User: A phenylalanine, side by side with a tryptophan on one helix, marks this site on a DUF4254 domain-containing protein from Tessaracoccus.

The target is: MTSNDAVRRPDGRRRLAEWFAAVVASRAGAPGAATGPSARVQSVKEEFAALRSNLIYRIEHSALFDDAALLTREFHLALMRWEDAQDNNDDDLLQRAASEVEFSFRTARSHAETVGLTHLPAGSRAKADRAIRAVRLAERAASEEEREEAVAHVAGLLDALSLYYLPSPTEVPHLLGTTP

The starting minibinder, 63 residues long, is: PTEYERKRLRFRSFMHRIYADDEDMQDMADRFLASVPRAEFLYFYERFLDKLEEEGLIELFRQ

This is the structural model for those sequences.
């Protein structure tokens, strides 16, 4: 017999489960290495930047870069609170703010990696998968001409997808390490 | 029973009630409680209340 509470609020129940699963998943792989709050936050920022510079990752795990996604928004809010906390000479506040950044980042990342392409509208998923395959082909290009054709193809697919949280077509040469 | 212990029991009871048909979610909640340190749980608990309010579930929790 199913719970009446679960029947009455199916969308909220599902989203709560997704959120809690992301929290749990974020804890599974997280031995802390950094000792100070600034170093811990800087490490998160560097990791986020590295993921953001990975073209395949930005397409396949796009929830992490969608500022309308709840967990991604929480991560950005945590970063803002960290910046505000730096204006205070209060070590306890800094430690808590840094922990919030770490927690929210890991949770948002874990969620994005779990949902993958299902974050995209259902009608966009096949084209996104083609874009990922085109990027892999571009990475293996044997000549500059082959690479330029692959870059143009990836850019065309991203332009056709037209989702604000995916890489823009103009970012493609830079993210593939190509300067025209 | 301390406030910390009451919060743990309320969280567990709610998760088991709302996910009565989902044994995996119940197990996940129990394993989380077994592994999470006190300070981390208390921080989580406030985030959990925020999430319940956001999803319209807070009144069900406060029953």
């Amino acid at each position: 017999m199913t719970s009446n509470d679960a029947v009455r609020r199916p969308d909220g129940r599902r989203r709560l489960a997704e959120w809690f699963a992301a929290v749990v998943a974020s804890r599974a792989g997280a031995p802390g290495a950094a000792t100070g709050p600034s170093a811990r936050v800087q490490s998160v920022k560097e990791e986020f930047a590295a993921l953001r510079s990975n073209l395949i990752y930005r397409i396949e795990h796009s929830a992490l870069f969608d500022d309308a996604a709840l967990l991604t928004r929480e991560f950005h809010l945590a970063l803002m609170r960290w910046e505000d906390a730096q204006d205070n000479n209060d070590d306890d506040l800094l430690q808590r703010a840094a922990s919030e950044v770490e927690f929210s980042f890991r949770t948002a990342r874990s969620h994005a990696e779990t949902v993958g392409l299902t974050h995209l509208p259902a009608g966009s998923r096949a084209k996104a998968d083609r874009a990922i395959r085109a990027v892999r082909l571009a990475e293996r290009a044997a000549s500059e001409e082959e690479r330029e054709e692959a870059v143009a193809h990836v850019a065309g697919l991203l332009d056709a997808l037209s989702l604000y949280y995916l890489p823009s077509p103009t970012e493609v040469p830079h993210l593939l390490g190509t300067t025209p | 029973p301390t406030e910390y212990e009451r919060k743990r029991l309320r969280f567990r009871s709610f998760m088991h009630r709302i996910y009565a048909d989902d044994e995996d979610m119940q197990d996940m909640a129990d394993r989380f409680l077994a592994s999470v340190p006190r300070a981390e749980f208390l921080y989580f608990y406030e985030r959990f209340l925020d999430k319940l309010e956001e999803e319209g579930l807070i009144e069900l929790f406060r029953q």

How do they meet?

Expert: Every structure and binding change here is a computed prediction, not an observation. Target Phe20 is surrounded by binder Phe11, Met15, Met25, Met28, Ala29, Phe32 and Phe44. The binder's third helix covers target Leu16 and Trp19, while target Arg13, Arg15 and Arg27 form salt bridges. Mutations are always in the binder.

User: Met15 rests on target Phe20, and Arg47 on target Trp19. Does p.Met15Tyr/p.Arg47Trp leave binding intact?

Expert: No, predicted binding is severely impaired. No reliable pose emerges, so contacts cannot explain it, though the bulky rings may not fit.

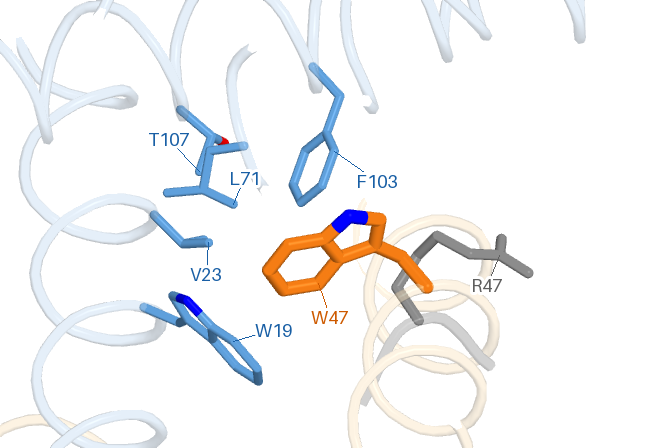
Close-up of p.Arg47Trp, with the old side chain gray, the new one orange, and target Trp19, Val23, Leu71, Phe103 and Thr107 blue. Only one of the repeated predictions is pictured each time, with dashes for its possible hydrogen bonds; the description keeps to bonds found in a majority of the models.

User: Tyr19 touches target Arg13, Leu16 and Ala17, hydrogen-bonding to the backbone there, and Glu40 pairs with target Arg27. How would you classify p.Tyr19Phe/p.Glu40Ser?

Expert: As affinity-enhancing in the model, making it the current lead. Phe19 keeps the packing without the hydroxyl, and Ser40 hydrogen-bonds to target Glu74 and touches Thr107. The binder shifts away from target Arg27, bringing its Phe32 and Ser35 onto target Phe103 and its Pro37 onto target Glu74. That new surface may explain the gain, but neither mutation is tested alone.

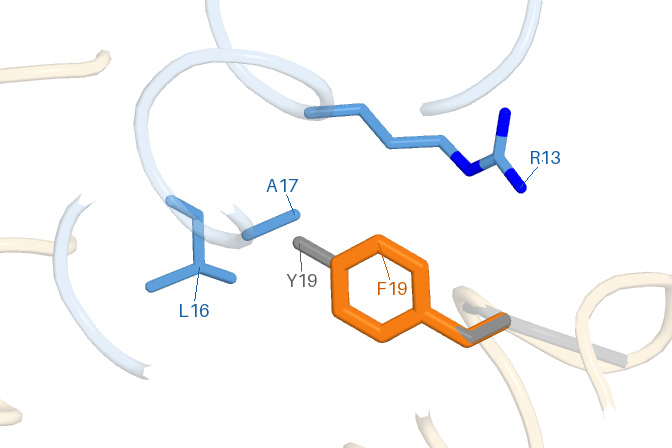
p.Tyr19Phe beside target Arg13, Leu16 and Ala17, with the old binder laid onto the new pose.

User: Asp21 forms a salt bridge with target Arg13, and Leu52 lies against target Leu16. Does p.Asp21Ala/p.Leu52Thr tighten or loosen the modelled complex?

Expert: It loosens it greatly. Ala21 has no lasting contact, Thr52 only grazes Leu16, and the pose moves. Losing a charge pair and hydrophobic cover together is the likely cost.

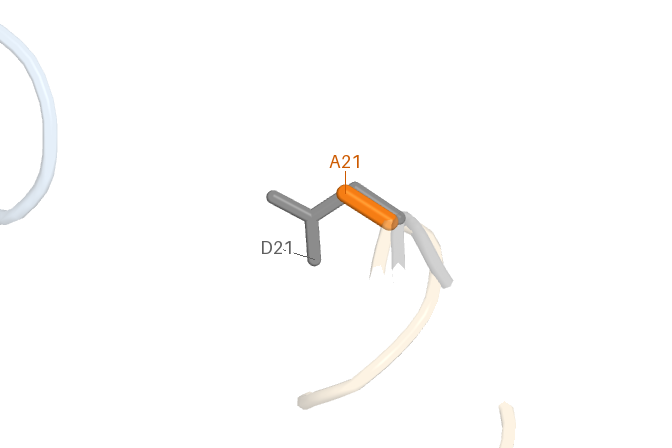
p.Asp21Ala, with the old binder laid onto the new pose and no target residue near enough to draw.

User: Phe32, in the second helix, touches target Phe20, Val24 and Phe103. Could changing it along with the Arg13 partner, in p.Asp21Val/p.Phe32Gln, boost affinity?

Expert: No, predicted binding falls sharply. Val21 loses the salt bridge, and binder Ile18 its backbone hydrogen bond to target Arg13. Gln32 keeps both target rings but loses Val24, and its amide probably suits this oily patch poorly.

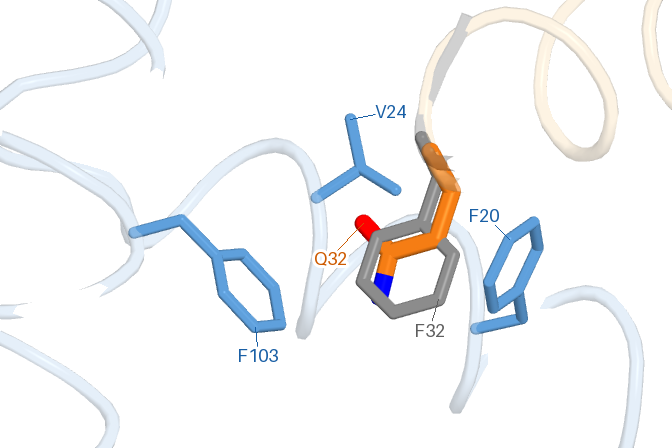
p.Phe32Gln with target Phe20, Val24 and Phe103.

User: Loop residue Pro37 meets target Glu74, and Lys51 lies on target Trp19. Does binding survive p.Pro37Ser/p.Lys51Ile unharmed?

Expert: No, it is predicted to weaken. Ile51 still reaches Trp19, but Ser37 lets go and the binder shifts, losing contacts with target Phe103. Proline's rigidity may help position the loop.

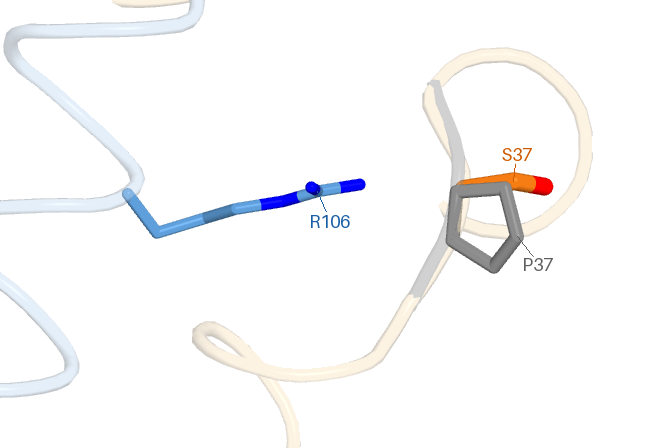
p.Pro37Ser near target Arg106, with the old binder superposed on the new pose.

User: Tyr43 contacts target Leu71, Thr107 and His111, and Leu57 contacts target Leu16. Is p.Tyr43Leu/p.Leu57Trp affinity-enhancing, affinity-reducing or neutral?

Expert: Strongly affinity-reducing, by prediction. Trp57 spreads over target Ala6, Arg9, Gly12, Arg13 and Leu16, but Leu43 disengages and the pose shifts. Extra contact at one end apparently cannot offset losses at the other.

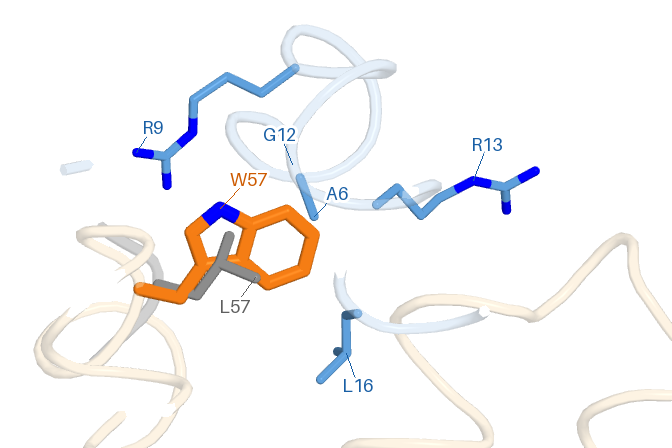
p.Leu57Trp among target Ala6, Arg9, Gly12, Arg13 and Leu16, with the old binder laid onto the new pose.

User: Val36 brushes target Phe103, while Phe48 spans target Leu16 and Trp19. Is the modelled complex tighter or looser with p.Val36Tyr/p.Phe48Leu?

Expert: Much looser. Leu48 retains only Trp19, and Tyr36 settles on target Arg27 as the binder gives up contacts with target Phe103 and Glu74. The large loop residue may be what displaces it.

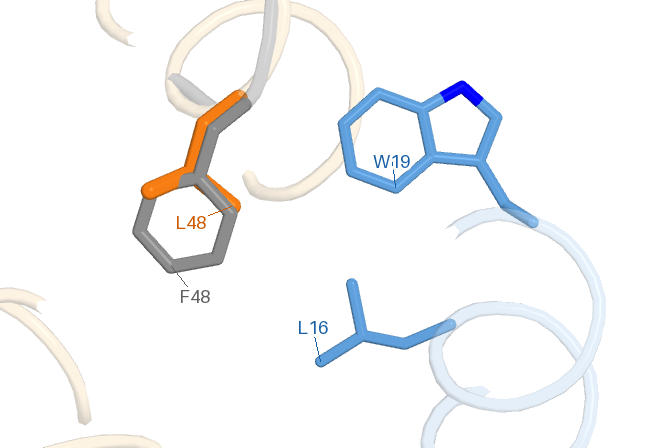
p.Phe48Leu with target Leu16 and Trp19, the old binder superposed on the new pose.

User: Ser40 hydrogen-bonds to target Glu74, and terminal Gln63 just reaches target Asp5. Could p.Ser40Leu/p.Gln63Lys strengthen binding?

Expert: No, a large loss is expected. Leu40 touches target Glu74, Phe103, Ser104 and Thr107 but makes no hydrogen bonds, and Lys63 has no stable partner. Binder Arg38 also loses its backbone bond to Glu74, suggesting that leucine crowds the start of the third helix.

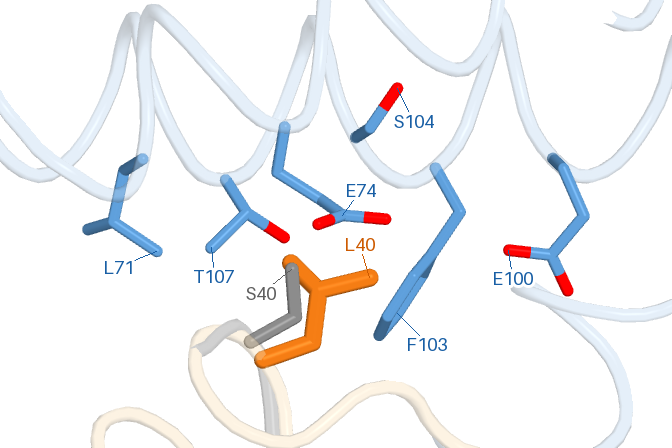
p.Ser40Leu amid target Glu74, Phe103, Ser104, Thr107 and their neighbours.

User: Ala29 sits against target Phe20. Does p.Ala29Val/p.Ser40Asp, which also replaces the serine bonded to Glu74, leave binding intact?

Expert: No, it impairs predicted binding. Val29 stays on Phe20, but Asp40 pairs with target Arg27 in a shifted pose, as the original glutamate does. An acid here probably favors that arginine and is repelled by target Glu74.

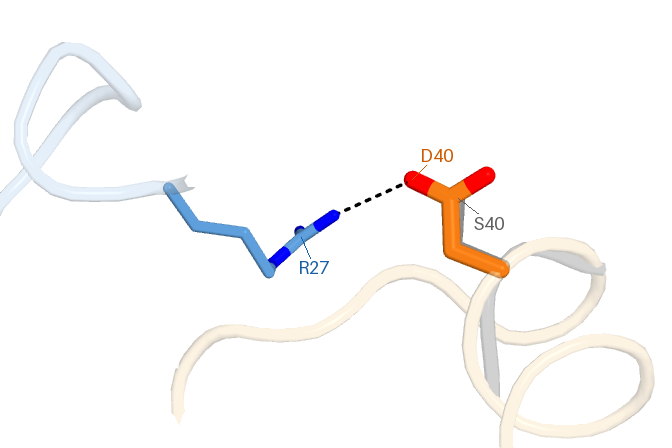
p.Ser40Asp with target Arg27, the old binder laid onto the new pose.

User: Glu55 touches target Gly12 and forms a salt bridge with Arg15, while Tyr43 lies by target His111. How does p.Tyr43Glu/p.Glu55Val classify?

Expert: As affinity-reducing in the model. Val55 keeps the packing, and binder Glu54 takes over the salt bridge. Glu43 finds no steady partner and the pose moves, so the missing tyrosine may matter more.

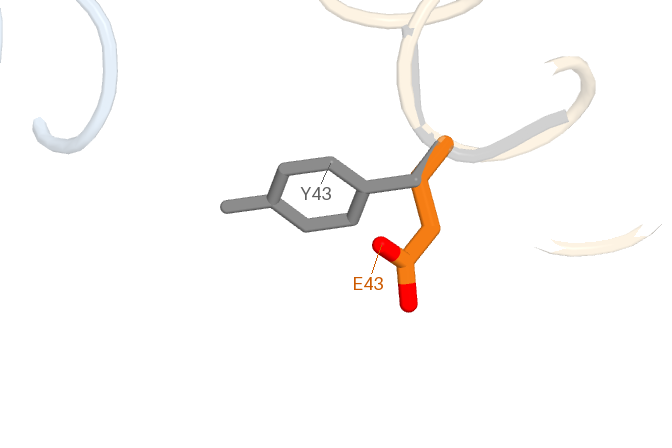
p.Tyr43Glu, with the old binder superposed on the new pose and no target residue within drawing range.

User: Arg38 bonds to target Glu74 through its backbone, and Ala29 touches target Phe20. Does p.Ala29Gly/p.Arg38Lys tighten or loosen the complex?

Expert: Neither; modelled binding is about the same, and the current lead stays. Lys38 preserves the bond, which needs no particular side chain. Gly29 hardly reaches Phe20, suggesting the alanine's methyl contributes little.

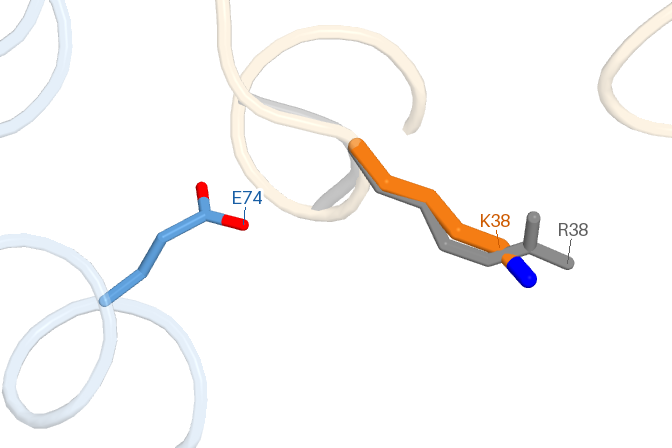
p.Arg38Lys beside target Glu74.

User: Met28 covers target Phe20, Ala21 and Val24. Could p.Met28Ile/p.Arg38Met, again changing the arginine next to Glu74, boost affinity?

Expert: No, it is expected to stay level, and neither mutation is kept. Ile28 holds only Phe20, and Met38 skims Glu74. The lost contacts seem dispensable.

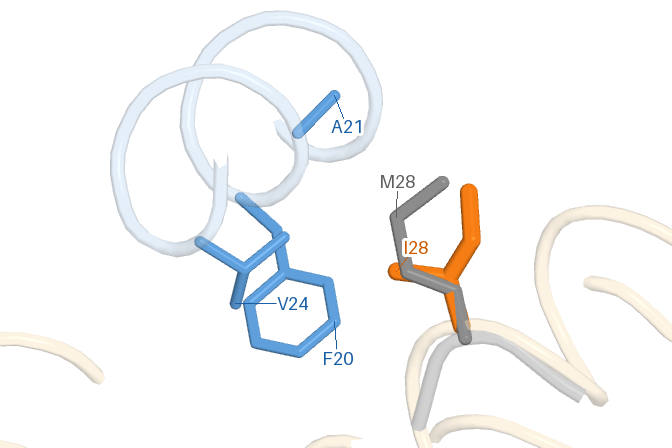
p.Met28Ile with target Phe20, Ala21 and Val24.

User: With Pro37 on target Glu74 and Glu55 paired with target Arg15, does p.Pro37Asn/p.Glu55Trp preserve binding?

Expert: No, predicted binding drops steeply. Trp55 lies across target Arg15, Leu16 and Trp19 without the salt bridge, Asn37 detaches, and the binder slides back toward target Arg27. A looser loop and the lost charge pair could both contribute.

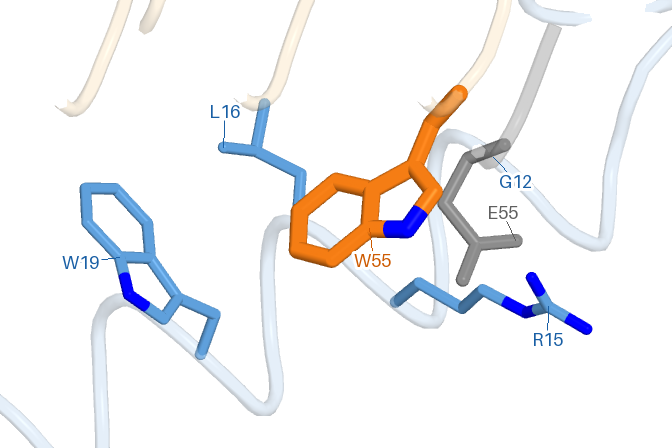
p.Glu55Trp with target Gly12, Arg15, Leu16 and Trp19.

User: Phe32 links target Phe20, Val24 and Phe103, and Tyr43 meets target Leu71, Thr107 and His111. Which class fits p.Phe32Arg/p.Tyr43Phe?

Expert: Affinity-reducing, by a wide computed margin. Arg32 keeps Phe20 but comes close to target Arg27, which probably repels it. Phe43 has no lasting contact in the shifted pose, hinting that the hydroxyl matters.

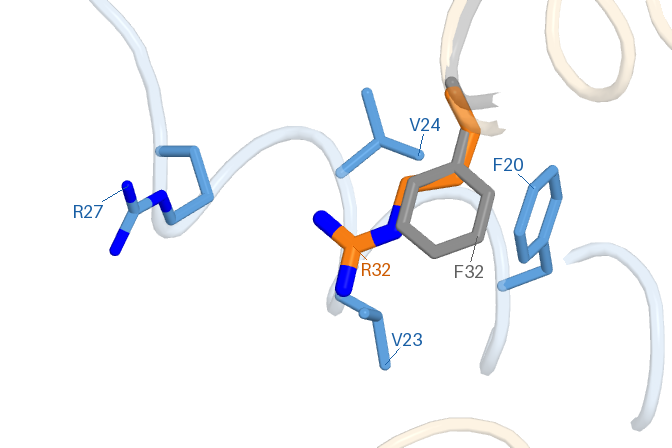
p.Phe32Arg near target Phe20, Val23, Val24 and Arg27, with the old binder laid onto the new pose.

User: Take that same Phe32 on target Phe20, plus Phe48 on target Leu16 and Trp19. Does p.Phe32Tyr/p.Phe48Val tighten or loosen the modelled complex?

Expert: It loosens it greatly. There is no dependable pose to explain why, so a buried hydroxyl or a gap left by valine is only a guess.

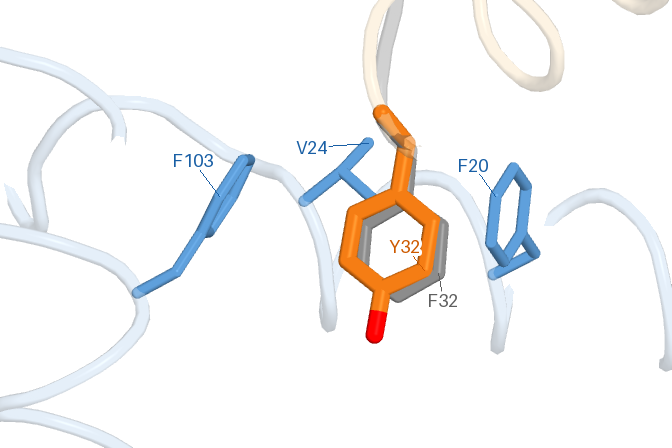
p.Phe32Tyr with target Phe20, Val24 and Phe103, the variant laid onto the earlier design's pose.

User: Phe44 touches target Trp19, Phe20 and Val23, one helical turn from Phe48 on target Leu16 and Trp19. Could p.Phe44Trp/p.Phe48Leu boost affinity?

Expert: Yes, predicted binding improves, and this variant becomes the current lead. Trp44 leaves Phe20 but stretches from target Trp19 and Val23 to Phe103, Thr107 and Ser110, hydrogen-bonding to Thr107. Leu48 keeps Trp19, while binder Phe14 picks up target Leu16. The indole plausibly helps by bridging two target helices, with leucine perhaps making room, though their effects are not separated.

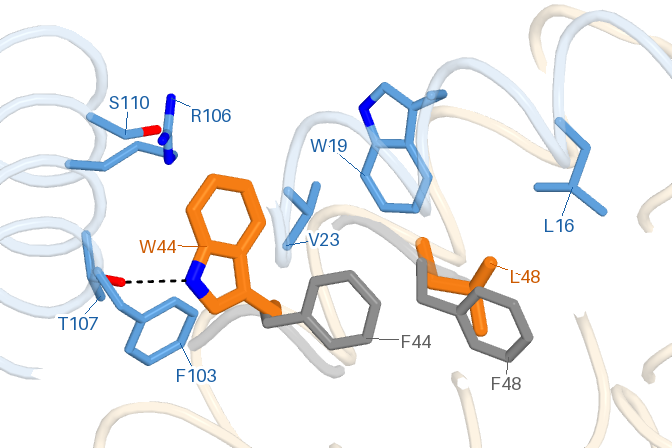
p.Phe44Trp/p.Phe48Leu with target Leu16, Trp19, Val23, Phe103, Arg106, Thr107 and Ser110.

User: Leu57 now rests on target Arg9, and Pro37 still meets target Glu74. Does p.Pro37Ala/p.Leu57Val leave binding intact?

Expert: Yes, essentially untouched in the prediction, so the current lead stands. Ala37 grazes Glu74, Val57 disengages, and binder Gly56 loses its backbone bond to Arg9. This edge seems forgiving, and proline is apparently not essential in this design.

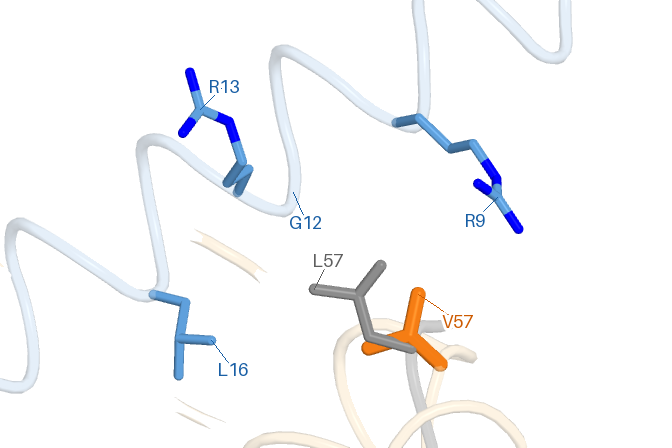
p.Leu57Val near target Arg9, Gly12, Arg13 and Leu16.

User: Binder Phe19 touches target Arg13, Leu16 and Ala17, and Trp44 bridges the two target helices. How would you classify p.Phe19Trp/p.Trp44Gln?

Expert: As strongly affinity-reducing in the model. The binder's new Trp19 adds contact with target Phe20, but Gln44 retains only target Val23. Losing the bridge probably outweighs the addition.

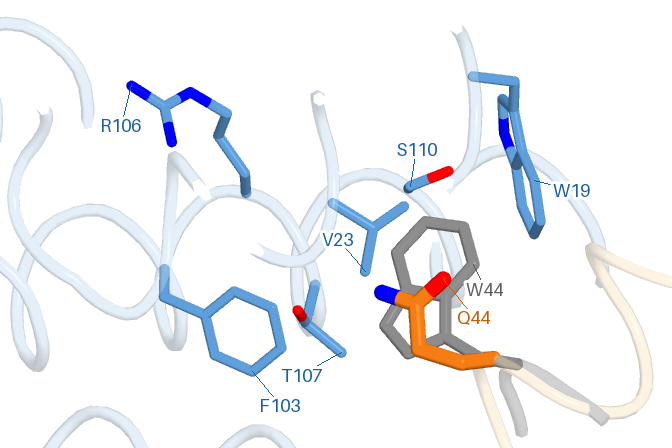
p.Trp44Gln with target Trp19, Val23, Phe103, Arg106, Thr107 and Ser110.

User: Which design comes out best overall?

Expert: The one carrying p.Tyr19Phe/p.Glu40Ser/p.Phe44Trp/p.Phe48Leu, predicted to bind far better than the start, with a confidently modelled interface.

Its sequence is: PTEYERKRLRFRSFMHRIFADDEDMQDMADRFLASVPRASFLYWYERLLDKLEEEGLIELFRQ

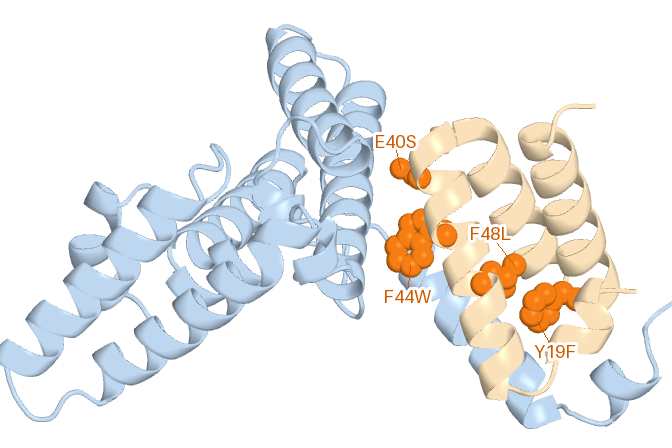
The whole final complex, with the target pale blue, the binder pale orange and side chains that differ from the start as orange spheres.

User: What does this target want from a binder?

Expert: The predictions favor hydrophobic cover over target Leu16, Trp19 and Phe20 that extends to Phe103 and Thr107. On the binder, that means phenylalanine at 19 and 32, tryptophan at 44 paired with leucine at 48, and leucine at 52.

Around that core, they favor binder Asp21 facing target Arg13, an acid near target Arg15, and a small, uncharged serine at binder position 40. They also favor binder Tyr43, which in the final model hydrogen-bonds to target Ser110, His111 and Thr114. Binder positions 28, 29, 37, 38 and 57 tolerate some modest substitutions.

Because the mutations come in pairs, the warnings are inferences. The predictions disfavor polar or charged residues at 32, bulk at 36, leucine or an acid at 40, glutamine at 44, and replacing Asp21 or Tyr43. Many variants with weaker predicted binding trade contacts at target Phe103 and Glu74 for Arg27, so a larger side chain is best judged by what it does to the whole pose.